Side-chain recognition between a minibinder and a Fic-like C-terminal domain

The target was a Fic-like C-terminal domain-containing protein from the FCB group of bacteria: MNGSQSNTRQASDKYPTSSPFILSLILIIGGQQRSTKDLLVAMNLKDRENFMEKYLSPAIREGFIAMLYPDSLRHPRQKYLLTPKGLAIYNSKHEVPFSK

The starting design was a minibinder of 93 residues: PRLEDLTNSEKEHLYNLFADFKEDAEEADGDFDPTIADIENGIGYIERNFGPDPDSMDELLRLGRRAAAALKNGDRERAIELIDQAMELIASQ

Co-folded model of the target and the binder:
Amino acid sequence: MNGSQSNTRQASDKYPTSSPFILSLILIIGGQQRSTKDLLVAMNLKDRENFMEKYLSPAIREGFIAMLYPDSLRHPRQKYLLTPKGLAIYNSKHEVPFSK
Amino acid sequence: PRLEDLTNSEKEHLYNLFADFKEDAEEADGDFDPTIADIENGIGYIERNFGPDPDSMDELLRLGRRAAAALKNGDRERAIELIDQAMELIASQ
Repeated sequence: MNGSQSNTRQASDKYPTSSPFILSLILIIGGQQRSTKDLLVAMNLKDRENFMEKYLSPAIREGFIAMLYPDSLRHPRQKYLLTPKGLAIYNSKHEVPFSK
Repeated sequence: PRLEDLTNSEKEHLYNLFADFKEDAEEADGDFDPTIADIENGIGYIERNFGPDPDSMDELLRLGRRAAAALKNGDRERAIELIDQAMELIASQ
């Protein structure tokens, strides 16, 4: 039953190849939760709306980043976290993810 | 997946999530509604992204829910104890 025909096709389900911005977000968030303010500062960005549209929205749509408050995009306590998919990419860029 | 089957990065991520809940509960001004919402949404994040499997993941989620319930009763100390138990559960895997 689980055929590729019955599932919605994902434009970039396996690779964040078309967006260096998504990779930058993954590396900045890491194993933490970050507020919008923290991300803007870390990325040296001033325009919150532009950040949401060009960086954050694509990363969420492609499954790398989740919101703590998924039903309220601009929640005042909103935080962004990596999904397991995002953490896998983060882990691959840290050749030794666990220090002894 | 079971908690013990998560990668170290995933375990550290869940640990940090609960550590942030603890900090929020410690810093709350007696109005725990924001902290309760944070915990309940964090539980939702875990459910959506890690899936509730039997064993240690269900226990982690149960501890989080009980911490939120303790805050709903105004019991900061009990909530912190339950969050500490969640963090210890993660670290022991």

The site on the target combined strand residues A66, M67, L81 and L82 with helical residues P84, L87, Y90 and N91. Loops contributed G31 to Q33, L68 to P70, R77 and T83. The binder faced this surface with its first and second helices.

All structures here were predicted, and every statement about binding rests on a computed assessment of those interfaces, not on measurement. Each mutant was made from the current lead, initially the starting design, and compared with it.

L17G, in the binder's first helix, was predicted to be harmful. The leucine had only grazed target Q33 and L81. Glycine retained a faint contact with Q33, while nearby binder D20 lost its hold on that residue, and binder D38 gained contact with target L68. Glycine leaves a gap and favors helices poorly, so the leucine may have been supporting the surrounding interface.

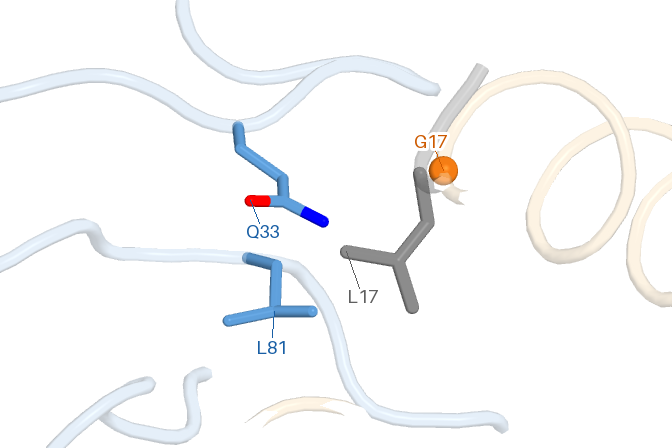
L17G beside target Q33 and L81, with the old side chain in gray, the new in orange and target residues in blue. These views use one predicted model apiece and draw its polar contacts as dashes; the text follows the consensus of the predictions, so the two can differ.

L17Y was expected to reduce affinity sharply. Where leucine had lightly met target Q33 and L81, the tyrosine mutant could not be placed reliably. A rigid aromatic ring may have been too large for the space. Taken with the glycine result, this suggested a need for a medium-sized aliphatic side chain, and L17 stayed.

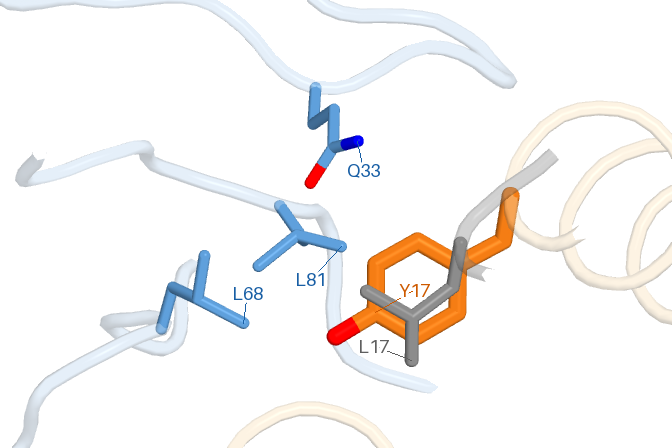
L17Y with target Q33, L68 and L81.

With E12D, also in the first helix, the modelled interaction got stronger. Glutamate had brushed target G31 and F98, whereas aspartate rested against V96 and F98. The mutation kept the charge and removed one methylene group, perhaps allowing a closer fit to this part of the target. This mutant became the current lead.

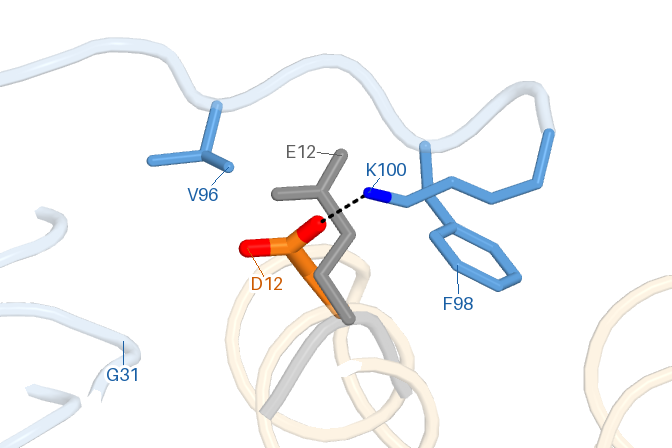
E12D with target G31, V96, F98 and K100.

N8D+H13A was predicted to be beneficial. Binder N8 had lain against target F98, but aspartate found no lasting partner. H13 had touched target G31, L81 and L87 and hydrogen-bonded to the G31 backbone; alanine kept only the nonpolar contacts with G31 and L87. Elsewhere, binder E10 settled against target L87, and binder I90 left target F98. A small side chain at 13 may have let the first helix sit more comfortably, although neither mutation was tested alone. Both joined E12D in the current lead.

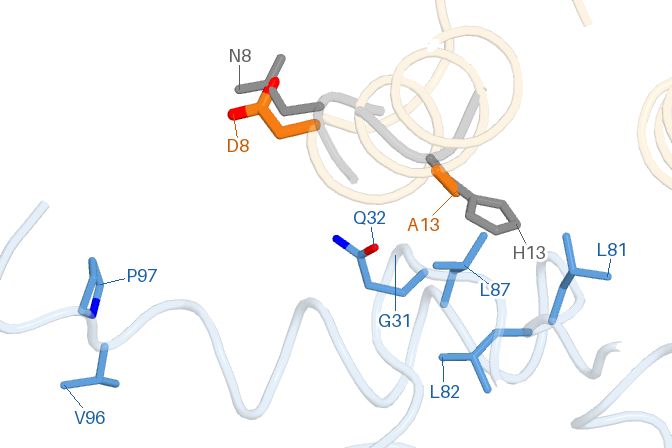
N8D+H13A with target G31, L81, L87, V96 and P97 among the residues drawn.

The reversion D12E was predicted to be neutral. In the current lead, aspartate now only skimmed target G31. Glutamate lay against G31 and F98, while a hydrogen bond from binder R48 to the target M67 backbone disappeared. The earlier advantage of aspartate therefore seemed to depend on its surroundings. D12 was retained.

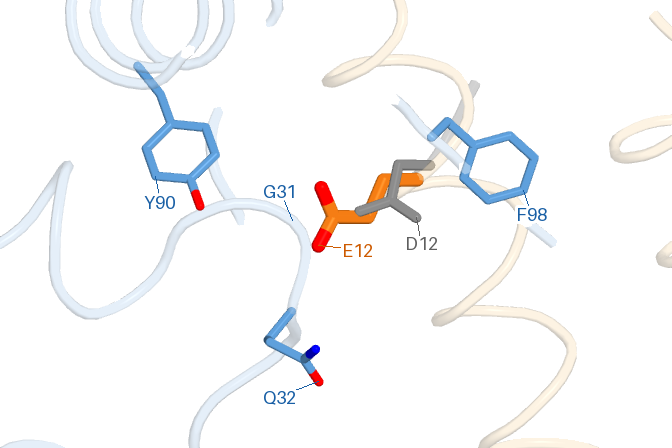
D12E with target G31, Q32, Y90 and F98.

D38I+Y45L, in the second helix, was predicted to be strongly deleterious. Binder D38 had hydrogen-bonded to target Y69 through both backbone and side chain and formed a salt bridge with R77. Y45 had covered target A66 and L81 and hydrogen-bonded to the L82 backbone. The mutant had no dependable bound arrangement. Aliphatic side chains cannot supply these polar interactions, but the damage could not be divided between the two mutations.

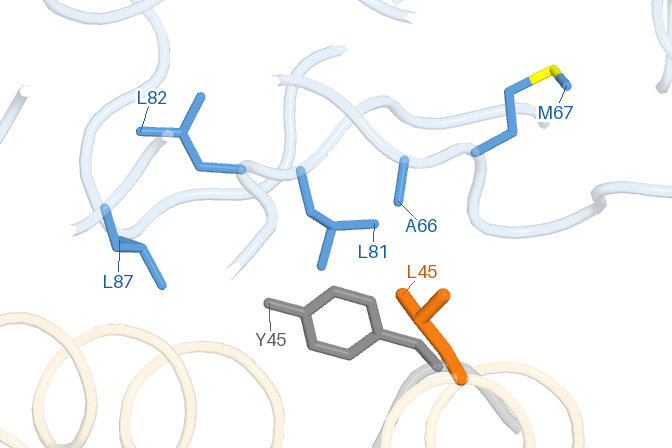
Y45L, laid onto the earlier design's pose, with target A66, M67, L81, L82 and L87.

G42V made the modelled interaction much weaker. The glycine sat on the second helix, just within reach of target L68, and with valine no convincing complex emerged. Having no side chain probably allowed the helix to approach closely here, leaving no room for a branched group.

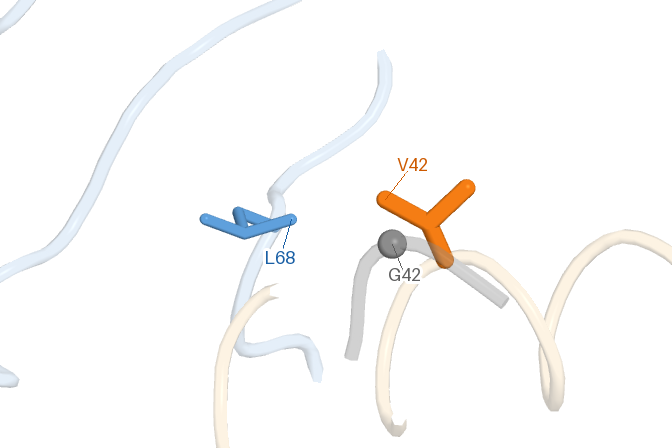
G42V, laid onto the earlier design's pose, beside target L68.

N16Q+D24Y was expected to leave affinity about unchanged. In the first helix, N16 gave up its hydrogen bond to the target G31 backbone, and D24 its salt bridge with target R77. Glutamine merely brushed G31, and tyrosine lay loosely near Q33, R77 and K79. Binder D12 gained contact with target V96. Neither polar interaction appeared essential, but the pair offered no advantage and was not kept.

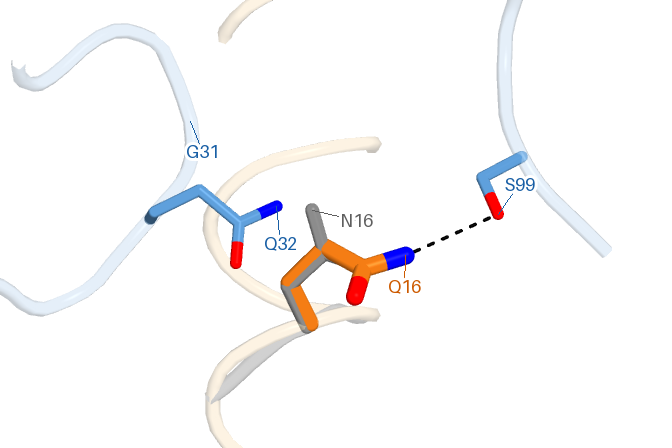
N16Q with target G31, Q32 and S99.

A37L+D38E was predicted to be harmless. At 37, leucine kept alanine's contact with target Y69 and also reached H75. Glutamate at 38 lost the bonds to target Y69 and R77, making only glancing contact with Q33, L68 and Y69. The links from binder D24 to target R77 and binder R48 to target M67 also went. The larger leucine may have compensated, but the contacts did not readily explain such tolerance. The current lead stood.

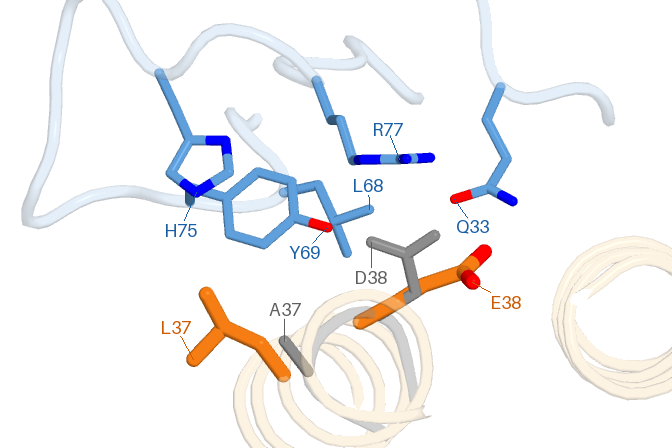
A37L+D38E with target Q33, L68, Y69, H75 and R77.

For D20H, in the first helix, the modelled interaction was much the same. Aspartate's hydrogen bond to target Q33 gave way to light histidine contacts with Q33 and K79, while binder N16 came against target Q32. That hydrogen bond thus seemed replaceable, although D20 remained in the current lead.

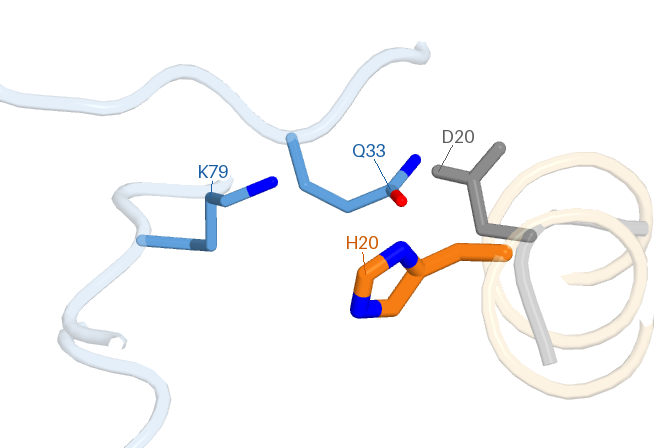
D20H with target Q33 and K79.

A13V was predicted to be neutral. Valine met target G31 and L87 just as alanine had. The position evidently accepted a somewhat larger nonpolar group, but the added carbons found no new partner, and alanine was kept.

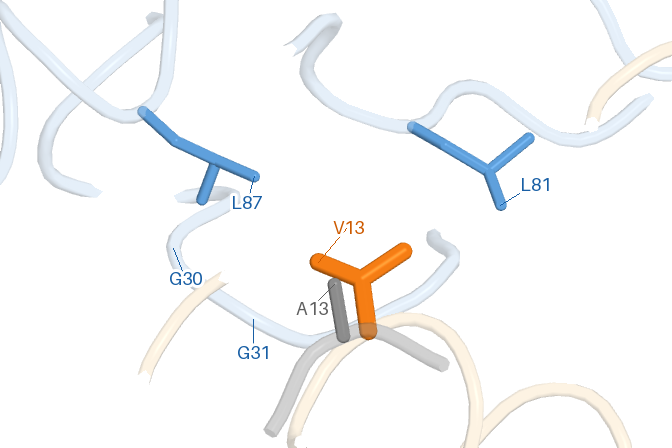
A13V with target G30, G31, L81 and L87.

D12N+A37M left the predicted affinity essentially where it was. Asparagine, like aspartate, scarcely reached target G31, and methionine took over alanine's contact with target Y69. The results suggested that position 12 did not need a charge and that position 37 had room for a longer chain. Neither mutation was carried forward.

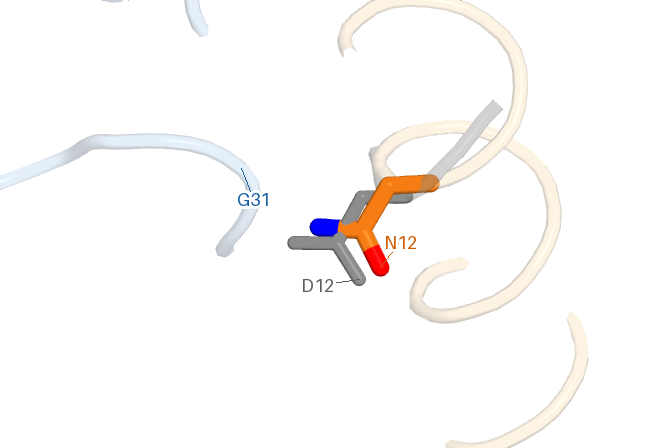
D12N beside target G31.

A13N+N49L was expected to reduce affinity. Asparagine at 13 still lay against target G31 and L87. Leucine at 49, in the second helix, kept the contact with target P84 and added T83. Placing an amide against the nonpolar L87 without a new hydrogen bond could have been costly, but an effect of the leucine could not be excluded.

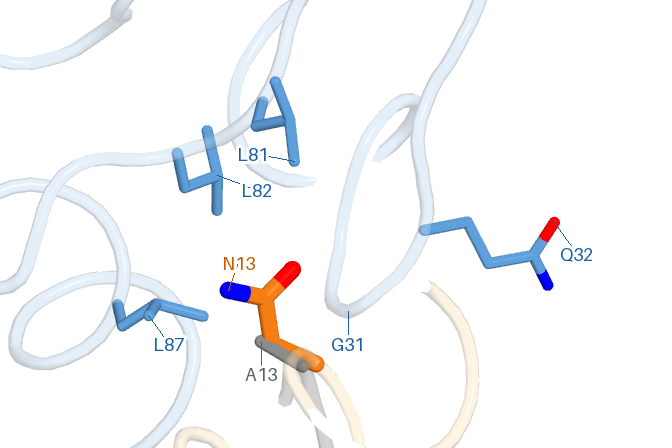
A13N with target G31, Q32, L81, L82 and L87.

N49F was predicted to be harmless. The ring spread over target A66, T83 and P84, where asparagine had met only P84, yet the wider contact earned it no place in the current lead. This tolerance of a hydrophobic group at 49 pointed toward A13N as the liability in the preceding mutant, without proving it.

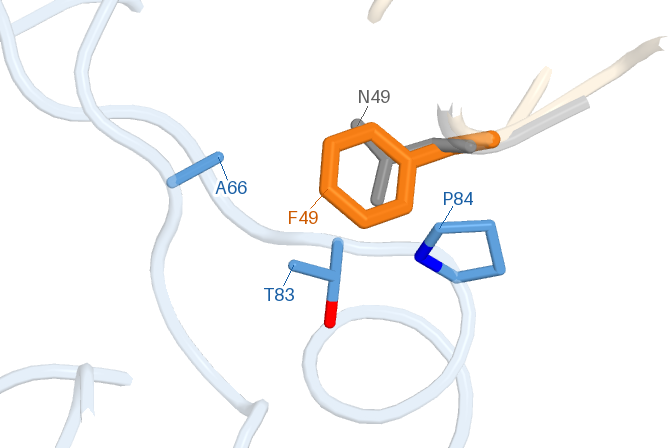
N49F with target A66, T83 and P84.

With N41D, in the second helix, the modelled interaction became far weaker. Both side chains lay against target L68 and Y69, so the contacts alone did not explain the loss. The two are nearly identical in shape, which suggested charge as the cause. A carboxylate is costly to shield from water against such residues, and target D71 nearby may have repelled it.

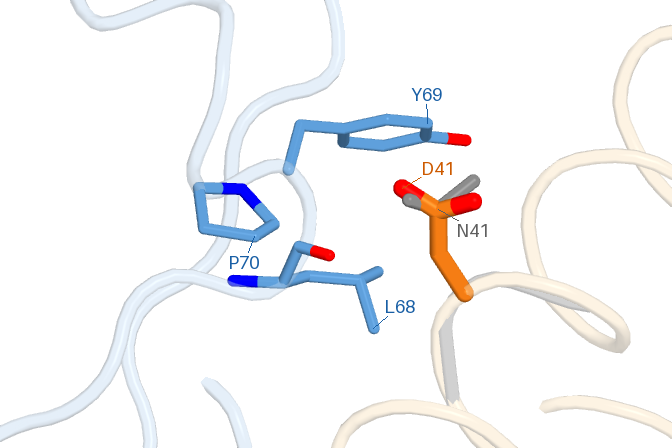
N41D with target L68, Y69 and P70.

R48W was predicted to be very harmful. Arginine had reached from the second helix to lie along target P70 and hydrogen-bond to the M67 backbone. The tryptophan mutant gave no trustworthy binding geometry. Since other mutants had lost that hydrogen bond at little predicted cost, the bulk and rigidity of the indole, or the loss of positive charge, seemed likelier causes.

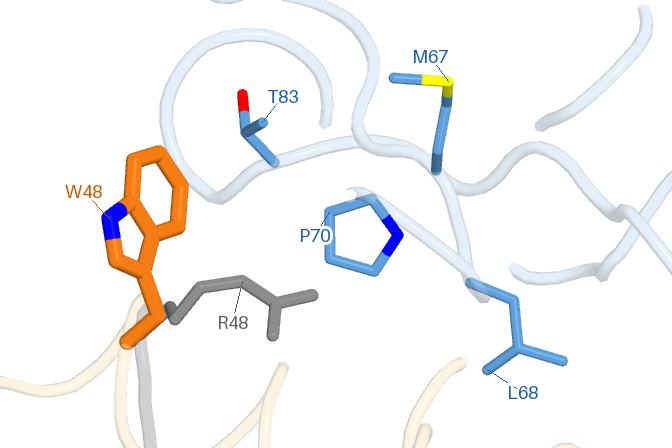
R48W, laid onto the earlier design's pose, with target M67, L68, P70 and T83.

D24F+N41R was predicted to be deleterious. Phenylalanine at 24 exchanged the salt bridge with target R77 for weak contacts with Q33 and K79. Arginine at 41 stayed against target L68 and Y69 and formed a salt bridge with D71. However, binder A37 lost its contact with target Y69, and binder D38 its backbone hydrogen bond to the same residue. The long arginine may have disturbed the fit to this loop, though the paired mutations left that uncertain. Neither was adopted.

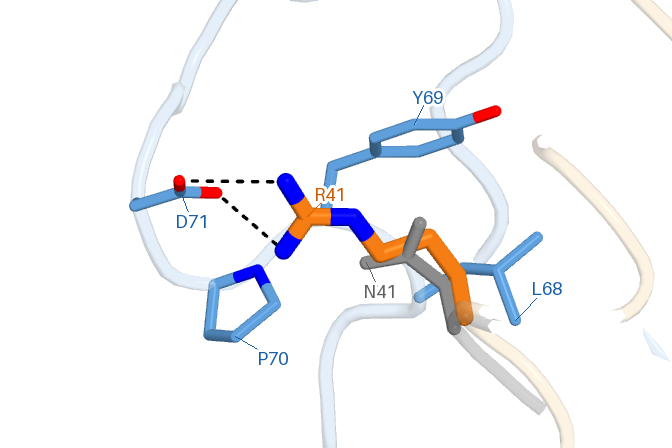
N41R with target L68, Y69, P70 and D71.

The best design overall was N8D+E12D+H13A. Its interface was modelled with confidence, and its predicted binding was far better than that of the starting design. Its sequence was: PRLEDLTDSEKDALYNLFADFKEDAEEADGDFDPTIADIENGIGYIERNFGPDPDSMDELLRLGRRAAAALKNGDRERAIELIDQAMELIASQ

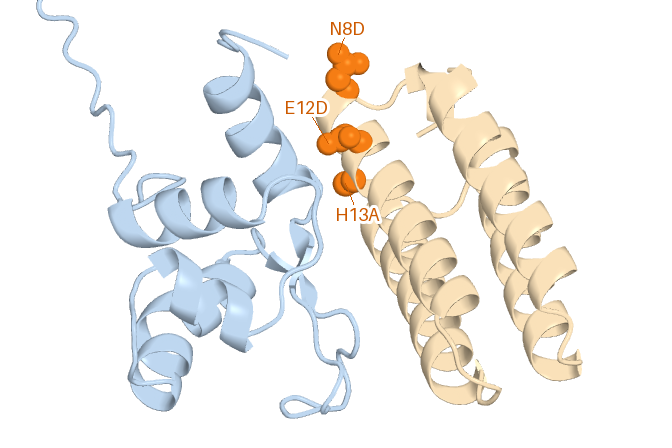
The final complex, with the target in pale blue, the binder in pale orange and the side chains that differ from the start as orange spheres.

The predictions favored a closely fitted second helix against the target's A66 to P70 stretch and the L81 strand. They called for glycine at binder position 42, a neutral amide at 41 against target L68 and Y69, and a flexible arginine at 48 along target P70. Binder Y45 and D38 were best preserved, the ring for covering target A66 and L81 and bonding to L82, the acid for engaging Y69 and R77. The evidence for these two came from a joint replacement, and glutamate at 38 was tolerated alongside A37L.

On the first helix, the predictions favored leucine at 17 and a small nonpolar residue, alanine or valine, at 13 against target G31 and L87. Binder positions 12, 16, 20, 24, 37 and 49 accepted some substitutions without further predicted gain. The changes to avoid were glycine or tyrosine at 17, aspartate at 41, valine at 42, tryptophan at 48 and aliphatic residues at 38 and 45 together, with weaker evidence against asparagine at 13 and arginine at 41. Across this site, suitable size and charge appeared to matter more than added contacts.